Interviewer: The target is the YopX protein domain-containing protein from Paenibacillus, and the binder is a 66-residue minibinder.
Target sequence: MKIYINNIQRDVDEGYVIDFVSSYGVGVATYIGEKPAPNKECFVEVDIEGVLRWGEDIEKCSAKLYKIEKLGNLIWIYGTLESLDEDGYAILRIGESIVSLETSGQNFPIGSNIKVKSSNVKLYDVGY
Starting binder: NEEEDEEEEEELEEIVYFLFEILKYLRKEGKDKSPFFKIVQKIFYELDKKLQRVRKRLRKRKRKQQ

Co-folded model of the target and the binder:
């Protein structure tokens, strides 16, 4: 995913909490690794930590949307459920990007429009 | 196992990065609606999914060790 880093909020043990802009909207996440240059574009892999529960952390959405929203330190990611494996590994499609999910519980049908909330989002520079 | 995942990650990354550069070049040339662009994009997409899965396994393992 291509992002623009607006601001580094604070240092944490594993990296830097940042505010970012993407073509899908504004988010907050922990950038892993060396201090990123603010006010530059970069390509990141989005990693949501932990196991997400269907019907709690993952909700149905009535419309097909590719969107990121920030609500304090929480973000919502909107997309389509592209795939789900038997072990609960799922792919959330957001435009030309994907977000991998670890999931638990009774899933929605593949192809569903969904929204996913998390406060445990990590960003990894892919080095393009 | 961890060694196999590390090797797979390195191999996939090299291919995925190369495909990304091809897609970037084709977009710059205004060829992002061509059949060739769509084929390369589909391959890139499928390999990027595999790469992200391998990376997620490796990251998860690292967190449990610490």
């Amino acid at each position: 995913m291509k992002i623009y880093i607006n601001n580094i909020q604070r240092d944490v043990d594993e990296g830097y909490v940042i505010d970012f802009v993407s073509s899908y909207g504004v988010g907050v996440a922990t950038y892993i690794g060396e201090k990123p240059a603010p006010n530059k574009e970069c390509f990141v892999e989005v990693d949501i930590e932990g196991v997400l529960r269907w019907g709690e952390d993952i909700e149905k959405c009535s419309a097909k949307l590719y969107k990121i929203e920030k609500l304090g330190n929480l973000i919502w990611i909107y997309g389509t459920l592209e795939s789900l494996d038997e072990d609960g590994y799922a792919i959330l499609r957001i435009g030309e990007s994907i977000v991998s999910l670890e999931t638990s519980g009774q899933n929605f049908p593949i192809g569903s429009n969904i929204k996913v909330k998390s406060s445990n989002v990590k960003l990894y520079d892919v080095g393009y | 196992n961890e060694e196999e995942d590390e090797e797979e990650e390195e191999e996939l990354e090299e291919i995925v990065y190369f495909l990304f550069e091809i897609l970037k070049y084709l977009r710059k040339e205004g060829k992002d609606k061509s059949p060739f662009f769509k084929i390369v994009q589909k391959i890139f997409y499928e390999l990027d999914k595999k790469l992200q899965r391998v990376r997620k396994r490796l990251r998860k393992r690292k967190r449990k060790q610490q």
Every structure and binding outcome we discuss is a computer estimate drawn from predicted interfaces; none has been measured. The first round combines Y17E, R27V, K49I and R59A. Does this variant retain less affinity for the target than the running best, here the starting design?

Designer: In the starting design, Y17 on the first helix packs against the target's Y128, while R27 has no steady contact. On the second helix, K49 forms a salt bridge with E82 and packs on I91 and I98, and R59 pairs with E45 and packs on Y124. Yes, the variant is predicted to retain far less, so the start remains the running best. The model can't place this binder reliably, so its new contacts are unknown. One likely factor is charge: I49 and A59 can't pair with the target's acids.

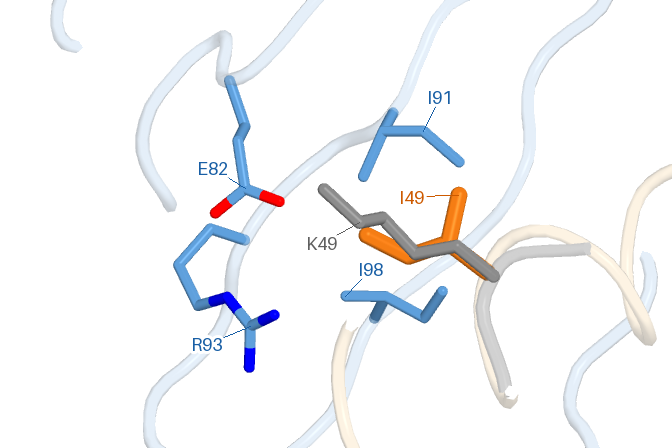
K49I, with the variant laid over the earlier design, near target residues E82, I91, R93 and I98; the old side chain is gray, the new one orange and the target's residues blue. Here and below, any dashes link polar atoms that lie close in one sampled model; the discussion ignores those that don't recur across predictions.

Interviewer: Next come V16E, R27H, Q52V and K56R. I only have budget for variants that improve binding. Does this set qualify?

Designer: V16 only grazes Y128, and R27 touches nothing steadily. Q52 packs on E45 and I98. K56 reaches further: a salt bridge with D47, a hydrogen bond to the backbone of I48, and packing on Y89, S100, L101 and E102. The set doesn't qualify; predicted binding goes down, and the start is kept. Yet V52 holds the same contacts as Q52, and R56 keeps D47 while adding a salt bridge with E102 and hydrogen bonds to S100. R63 loses its packing on E49, but the contacts don't clearly explain the drop.

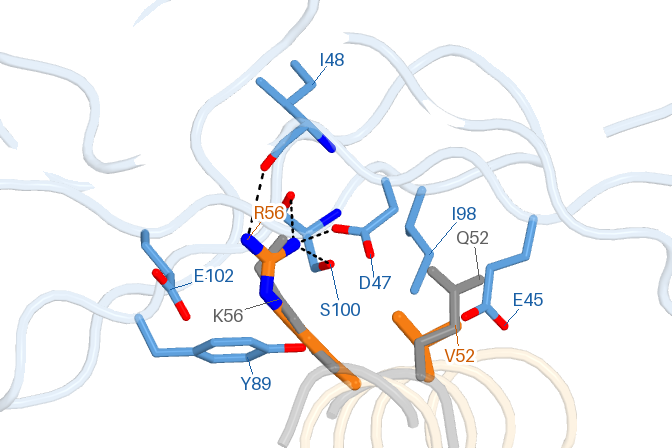
K56R and Q52V near target residues E45, D47, I48, Y89, I98, S100 and E102.

Interviewer: Now F20Y, F44Q and Q52D. Is this variant a poorer binder of the target than the running best?

Designer: F20, on the first helix, packs on the target's F43 and Y128. F44 just brushes Y128, and Q52 lies against E45 and I98. Yes, it is a poorer binder by prediction, and the start stays in place. Y20 and Q44 have no steady contacts. D52 gains hydrogen bonds to Y89 and S100, but it sits close to E45, and K49 loses its salt bridge with E82. Repulsion between D52 and E45, both negative, probably contributes.

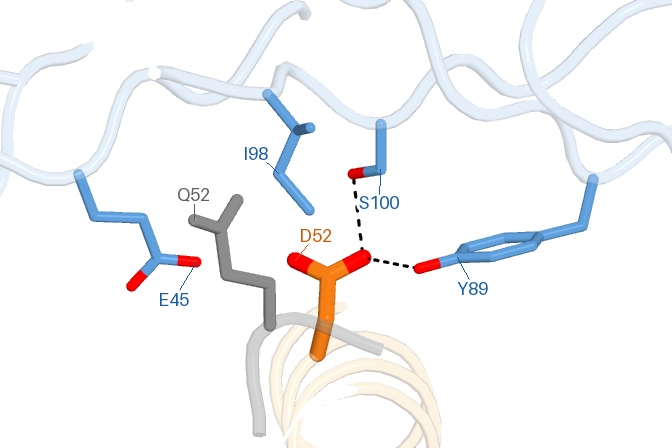
Q52D near target residues E45, Y89, I98 and S100.

Interviewer: Suppose the running best acquires Y17H, F20H and D48E. Which direction would binding move?

Designer: Y17 packs on Y128, F20 on F43 and Y128, and D48, on the second helix, has no steady contact. Upward, most likely, according to the prediction, so this variant becomes the running best. H17 still packs on Y128 and adds a hydrogen bond to the backbone of V126. H20 keeps Y128 but gives up F43, and E48 now packs on I98. Histidine is both aromatic and polar, which may suit this edge of the target, but the three substitutions came together and can't be credited separately.

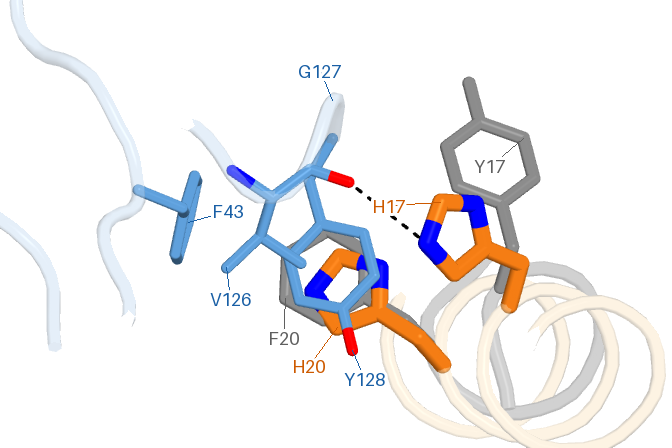
Y17H and F20H near target residues F43, V126, G127 and Y128.

Interviewer: Building on that, classify the variant with K49L, R53I and R55K as affinity-enhancing, affinity-reducing or neutral toward the target.

Designer: K49 pairs with E82, packs on I91 and I98, and makes a hydrogen bond to Y89 through its own backbone, despite lying near the like-charged R93. R53 forms salt bridges with D85 and D87, and R55 with E45. The variant is predicted to be strongly affinity-reducing, and the running best is unchanged. The binder shifts: L49 makes only glancing contacts, I53 packs on Y89 and I91, K55 has no steady partner, and H17 and H20 leave Y128. Putting two oily side chains where positive ones faced acids is a plausible cause.

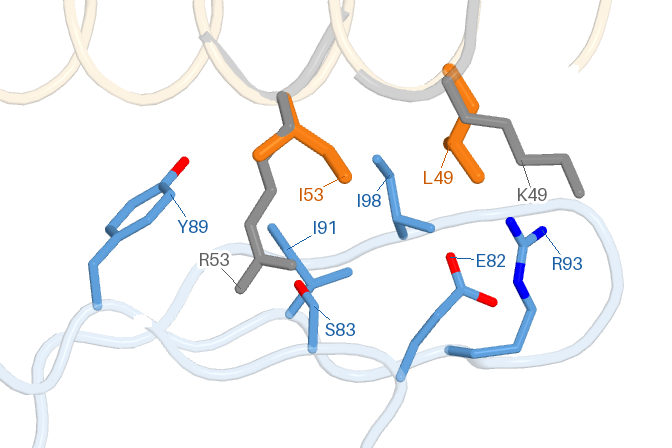
K49L and R53I, with the old binder laid over the new one, near target residues E82, S83, Y89, I91, R93 and I98.

Interviewer: What's the combination of E21Y, Q41R, R55N and R57K likely to do to binding?

Designer: E21 on the first helix and Q41 and R57 on the second have no steady target contacts. R55 has its salt bridge with E45. The prediction is that the set enhances binding, so this becomes the running best. Y21 now packs on Y128, N55 makes a hydrogen bond to E45, and H20 regains F43. R41 and K57 still touch nothing steadily. The extra aromatic contact at Y21 may help, though nothing here separates it from its companions.

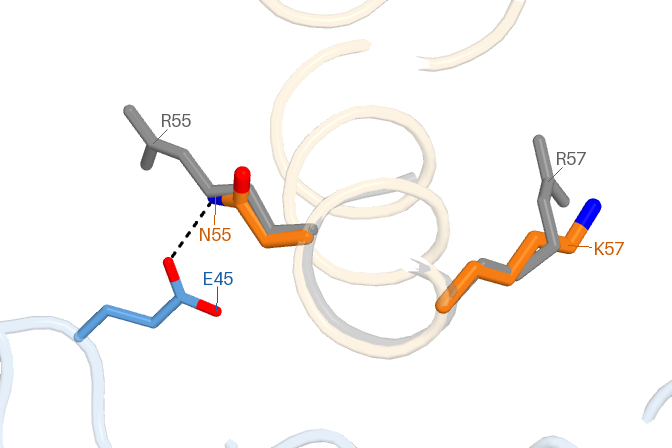
R55N and R57K near target residue E45.

Interviewer: From there, take Y45D, N55I and K60R. Does the variant retain less affinity than the running best?

Designer: Y45, on the second helix, packs on R93. N55 has its hydrogen bond to E45, and K60 both packs on E102 and forms a salt bridge with it. Yes, the model expects it to retain far less, and the running best stands. D45 does gain a salt bridge with R93, and R60 reproduces K60's contacts. But I55 has no steady contact, and K49 and Q52 stop packing on I98. Isoleucine can't replace asparagine's hydrogen bond, which may be part of the loss.

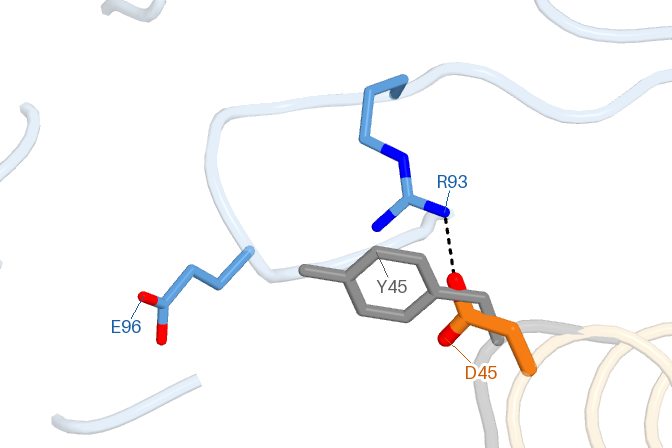
Y45D near target residues R93 and E96.

Interviewer: My budget still covers only improvements. Do K49M, Q52N and R59K qualify together?

Designer: K49 has its pairing with E82 and its packing on I91 and I98, Q52 packs on E45 and I98, and R59 forms salt bridges with E45 and D47 while resting on Y124. They don't qualify; predicted binding falls a long way, and the running best holds. No trustworthy placement emerges, so there are no new contacts to compare. M49 is uncharged and can't pair with E82, which could account for some of the damage.

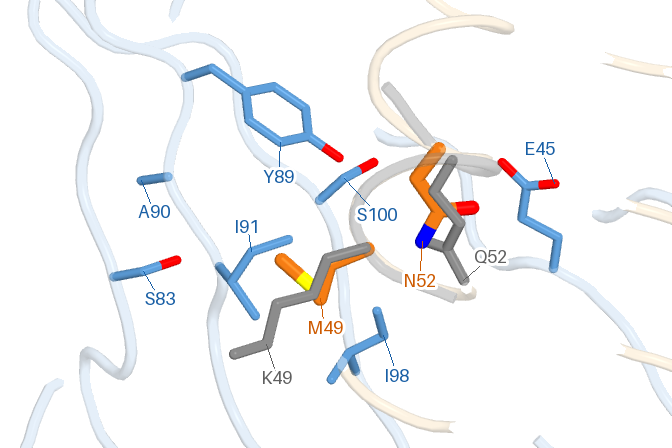
K49M and Q52N, with the variant laid over the earlier design, near target residues E45, S83, Y89, A90, I91, I98 and S100.

Interviewer: Then V16Y, Y21R, K49Q and K56E. Is that a poorer binder than the running best?

Designer: V16 grazes Y128 and Y21 packs on it. K49 pairs with E82, and K56 with D47, alongside its hydrogen bonds to the backbones of I48 and S100. Yes, a much poorer binder is predicted, and the running best is retained. The binder settles differently on the target. Y16 packs on I98 and R21 finds D85 and D87, but Q49 and E56 have no steady contacts. E56 swaps a positive charge for a negative one in a region with D47 and E102, a likely source of repulsion.

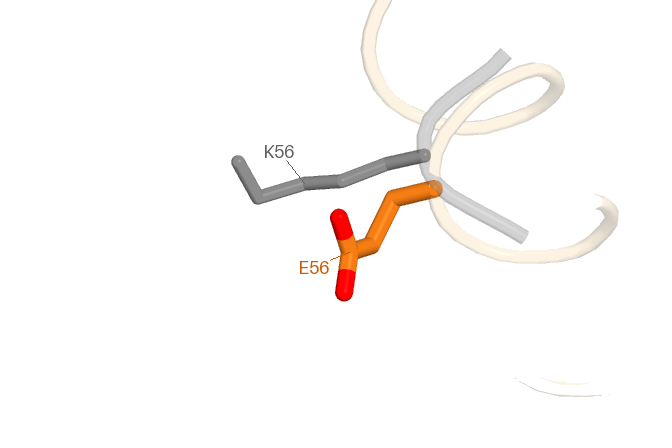
K56E, with the old binder laid over the new one and no target residue close enough to be drawn.

Interviewer: In a hypothetical where the running best acquires F44W, E48A, Q52R and R59D, which way would binding go?

Designer: F44 only skims Y128. E48 packs on I98, Q52 on E45 and I98, and R59 has salt bridges with E45 and D47. Downward, most likely, and by a large margin in the prediction; the running best remains. The model offers no dependable arrangement to inspect. D59 would carry the same charge as the two acids R59 was pairing with, so repulsion is a reasonable suspicion.

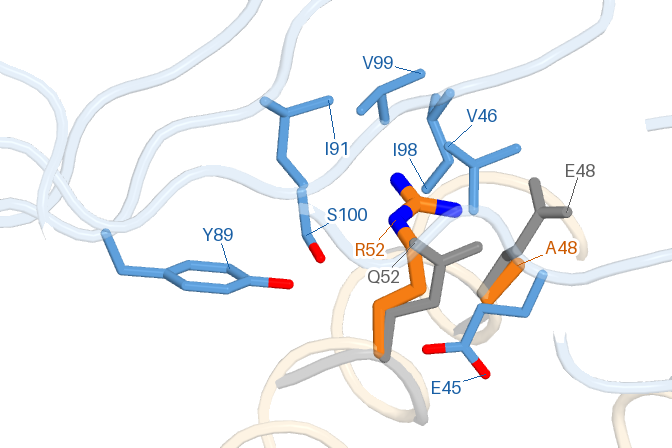
Q52R and E48A, with the variant laid over the earlier design, near target residues E45, V46, Y89, I91, I98, V99 and S100.

Interviewer: How would you classify R27L, Q52I and R63I: enhancing, reducing or neutral?

Designer: In the running best, R27 on the first helix forms a salt bridge with E96. Q52 packs on E45 and I98, and R63, late in the second helix, pairs with D47 and E49. The set is affinity-reducing, and the predicted drop is large, so the running best carries on. I52 keeps Q52's contacts, whereas L27 and I63 have none that are steady. The likeliest reason is that two arginines facing acids have become uncharged.

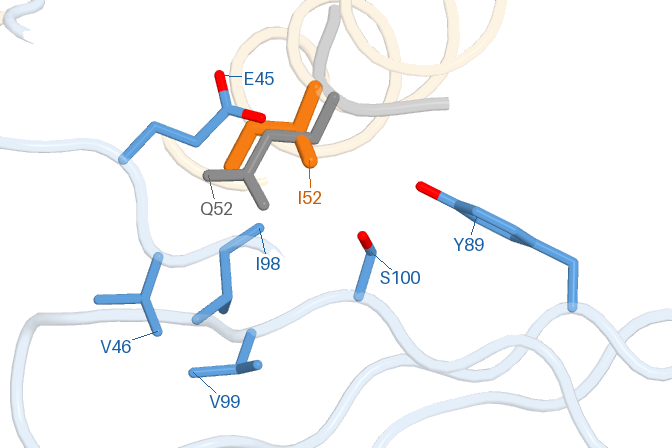
Q52I near target residues E45, V46, Y89, I98, V99 and S100.

Interviewer: And R27M, Y45F and R53Y, what are they likely to do to binding?

Designer: R27 pairs with E96, and Y45 packs on R93. R53 has salt bridges with D85 and D87, packs on D85 and Y89, and makes a hydrogen bond to Y89 through its backbone. They likely diminish binding, the model says, though not as drastically as some sets; the running best is kept. M27 has no steady contact, F45 moves to E96, and Y53 keeps Y89 but loses both salt bridges. Again, positive charge facing acids has gone, a probable factor.

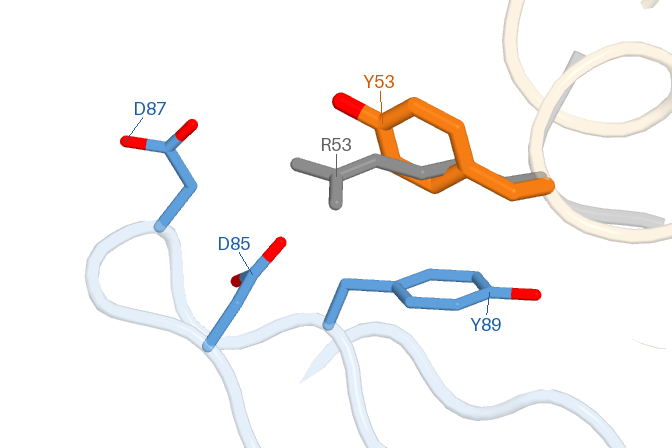
R53Y near target residues D85, D87 and Y89.

Interviewer: Take H17E, E48W and K49R. Does that variant hold less affinity than the running best?

Designer: H17 packs on V126, G127 and Y128 and has a hydrogen bond to V126's backbone. E48 packs on I98, and K49 pairs with E82. Yes, far less is predicted, and the running best doesn't change. The new interface can't be modelled with confidence. E17 replaces an aromatic ring with a negative charge, which probably suits Y128 less well, but W48 and R49 could matter just as much.

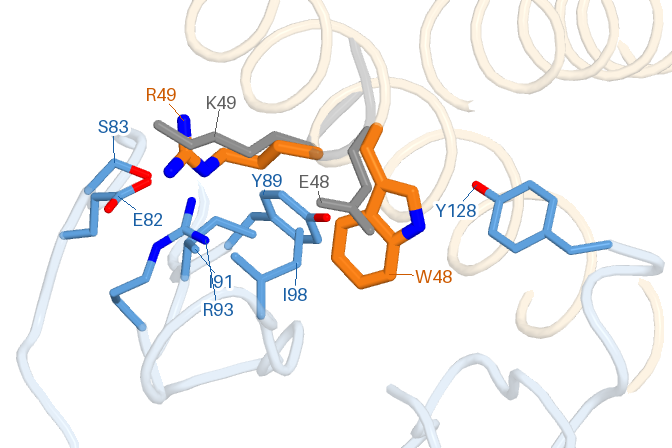
K49R and E48W, with the variant laid over the earlier design, near target residues E82, S83, Y89, I91, R93, I98 and Y128.

Interviewer: Would N1G, Q52A and K56A earn a place in an improvements-only budget?

Designer: N1 touches nothing steadily. Q52 packs on E45 and I98, and K56 has its salt bridge with D47, its hydrogen bonds and its broad packing. They wouldn't; predicted binding is flat, and the running best stays. A52 only grazes its neighbors, and A56 packs on Y89 alone. Y45 also loses its packing on R93. So many contacts vanish without a predicted penalty that the side chains of Q52 and K56 may contribute less than they appear to.

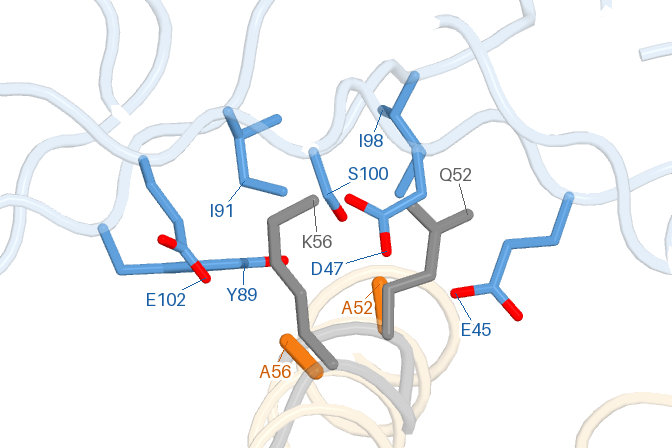
K56A and Q52A near target residues E45, D47, Y89, I91, I98, S100 and E102.

Interviewer: Is the variant with E48G, K49R, N55D and R63E a poorer binder than the running best?

Designer: E48 packs on I98, K49 pairs with E82, N55 has its hydrogen bond to E45, and R63 forms salt bridges with D47 and E49. Yes, a far poorer one by prediction, and the running best survives. The binder adopts a different placement. R49 keeps the salt bridge with E82, but G48, D55 and E63 have no steady contacts. D55 and E63 add negative charge where the target is already acidic, a likely handicap.

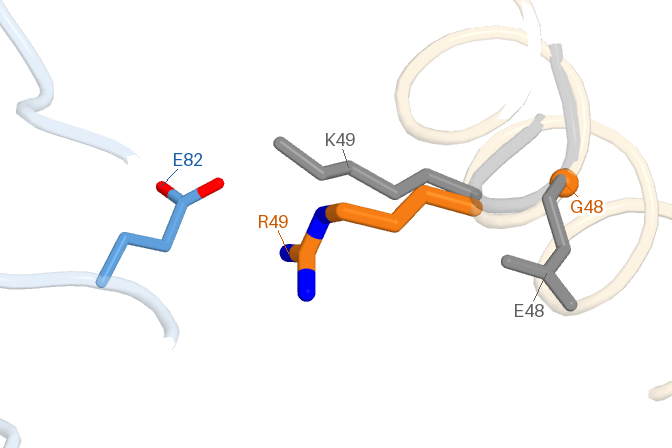
K49R and E48G, with the old binder laid over the new one, near target residue E82.

Interviewer: If the running best acquires V16I, R27K, Y45A and R59G, where does binding head?

Designer: V16 brushes Y128, R27 pairs with E96, Y45 packs on R93, and R59 pairs with E45 and D47 and packs on Y124. Downward, most likely, with a large predicted loss; the running best is unaltered. I16 now packs on Y128 and K27 keeps its salt bridge, but A45 scarcely meets R93 and G59 reaches nothing. Glycine has no side chain to pair with those acids, a probable part of the problem.

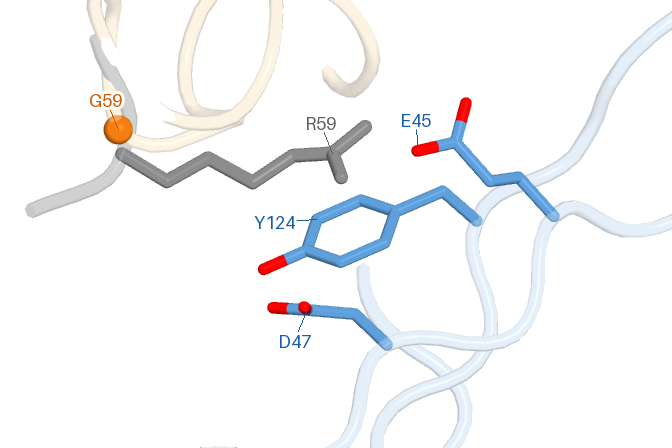
R59G near target residues E45, D47 and Y124.

Interviewer: Classify H20Y, E48F, K60Y and R63N: enhancing, reducing or neutral?

Designer: H20 packs on F43 and Y128, and E48 on I98. K60 pairs with E102, and R63 with D47 and E49. Affinity-reducing, and strongly so in the prediction; the running best stays put. The modelled placement is too uncertain to read contacts from. Y60 and N63 both give up a positive charge opposite acids, which may explain part of it.

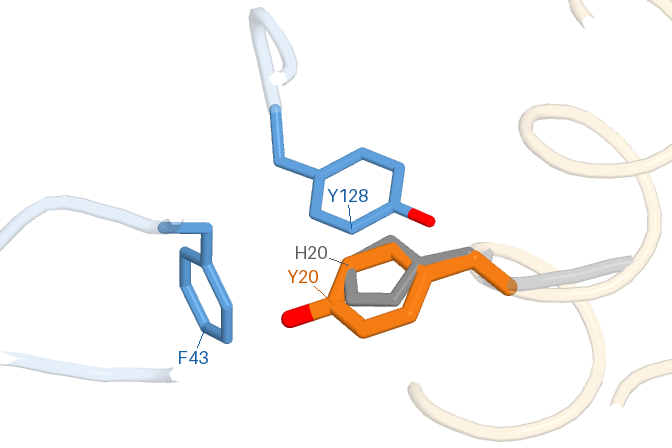
H20Y, with the variant laid over the earlier design, near target residues F43 and Y128.

Interviewer: Which design comes out on top overall?

Designer: The one carrying Y17H, F20H and D48E plus E21Y, Q41R, R55N and R57K. It is predicted to bind better than the start, with a confidently modelled interface.
Final design: NEEEDEEEEEELEEIVHFLHYILKYLRKEGKDKSPFFKIVRKIFYELEKKLQRVNKKLRKRKRKQQ

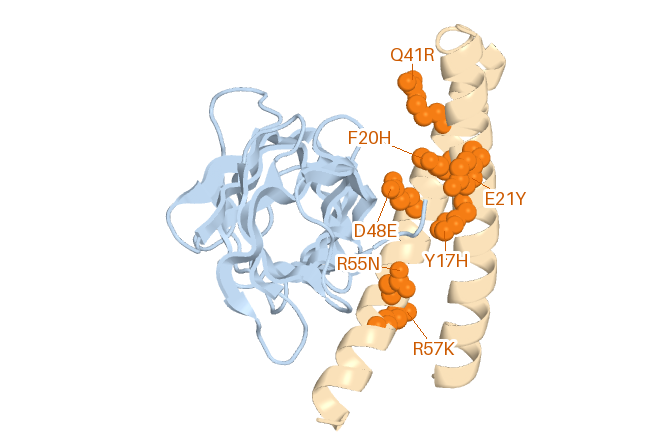
The whole final complex, with the target in pale blue, the binder in pale orange and the side chains that differ from the start as orange spheres.

Interviewer: So what does this target want from a binder?

Designer: The predictions favor a second helix rich in positive charge, because it faces many acids. K49 opposite E82 is the most consistent case: every replacement tried falls in a set that drops far. Arginine there does too, even where it keeps the salt bridge, so lysine's packing on I91 and I98 may also matter. R53, R59, K60 and R63 are best left alone as well, though their replacements always came with other changes.

On the first helix, the predictions favor aromatic side chains against Y128: histidine at 17 and 20, tyrosine at 21. Glutamate at 17 and tyrosine at 20 appear only in losing sets. R27, opposite E96, is also worth keeping.

Elsewhere, Y45 beside R93, E48 against I98 and N55 near E45 appear in the best design, and no replacement improves on them. Positions 52 and 56 look more forgiving, since alanine at both leaves predicted binding flat. The main thing to avoid is negative charge near E45, D47 and E102. Since the substitutions were always grouped, these are leanings for single positions, not proof.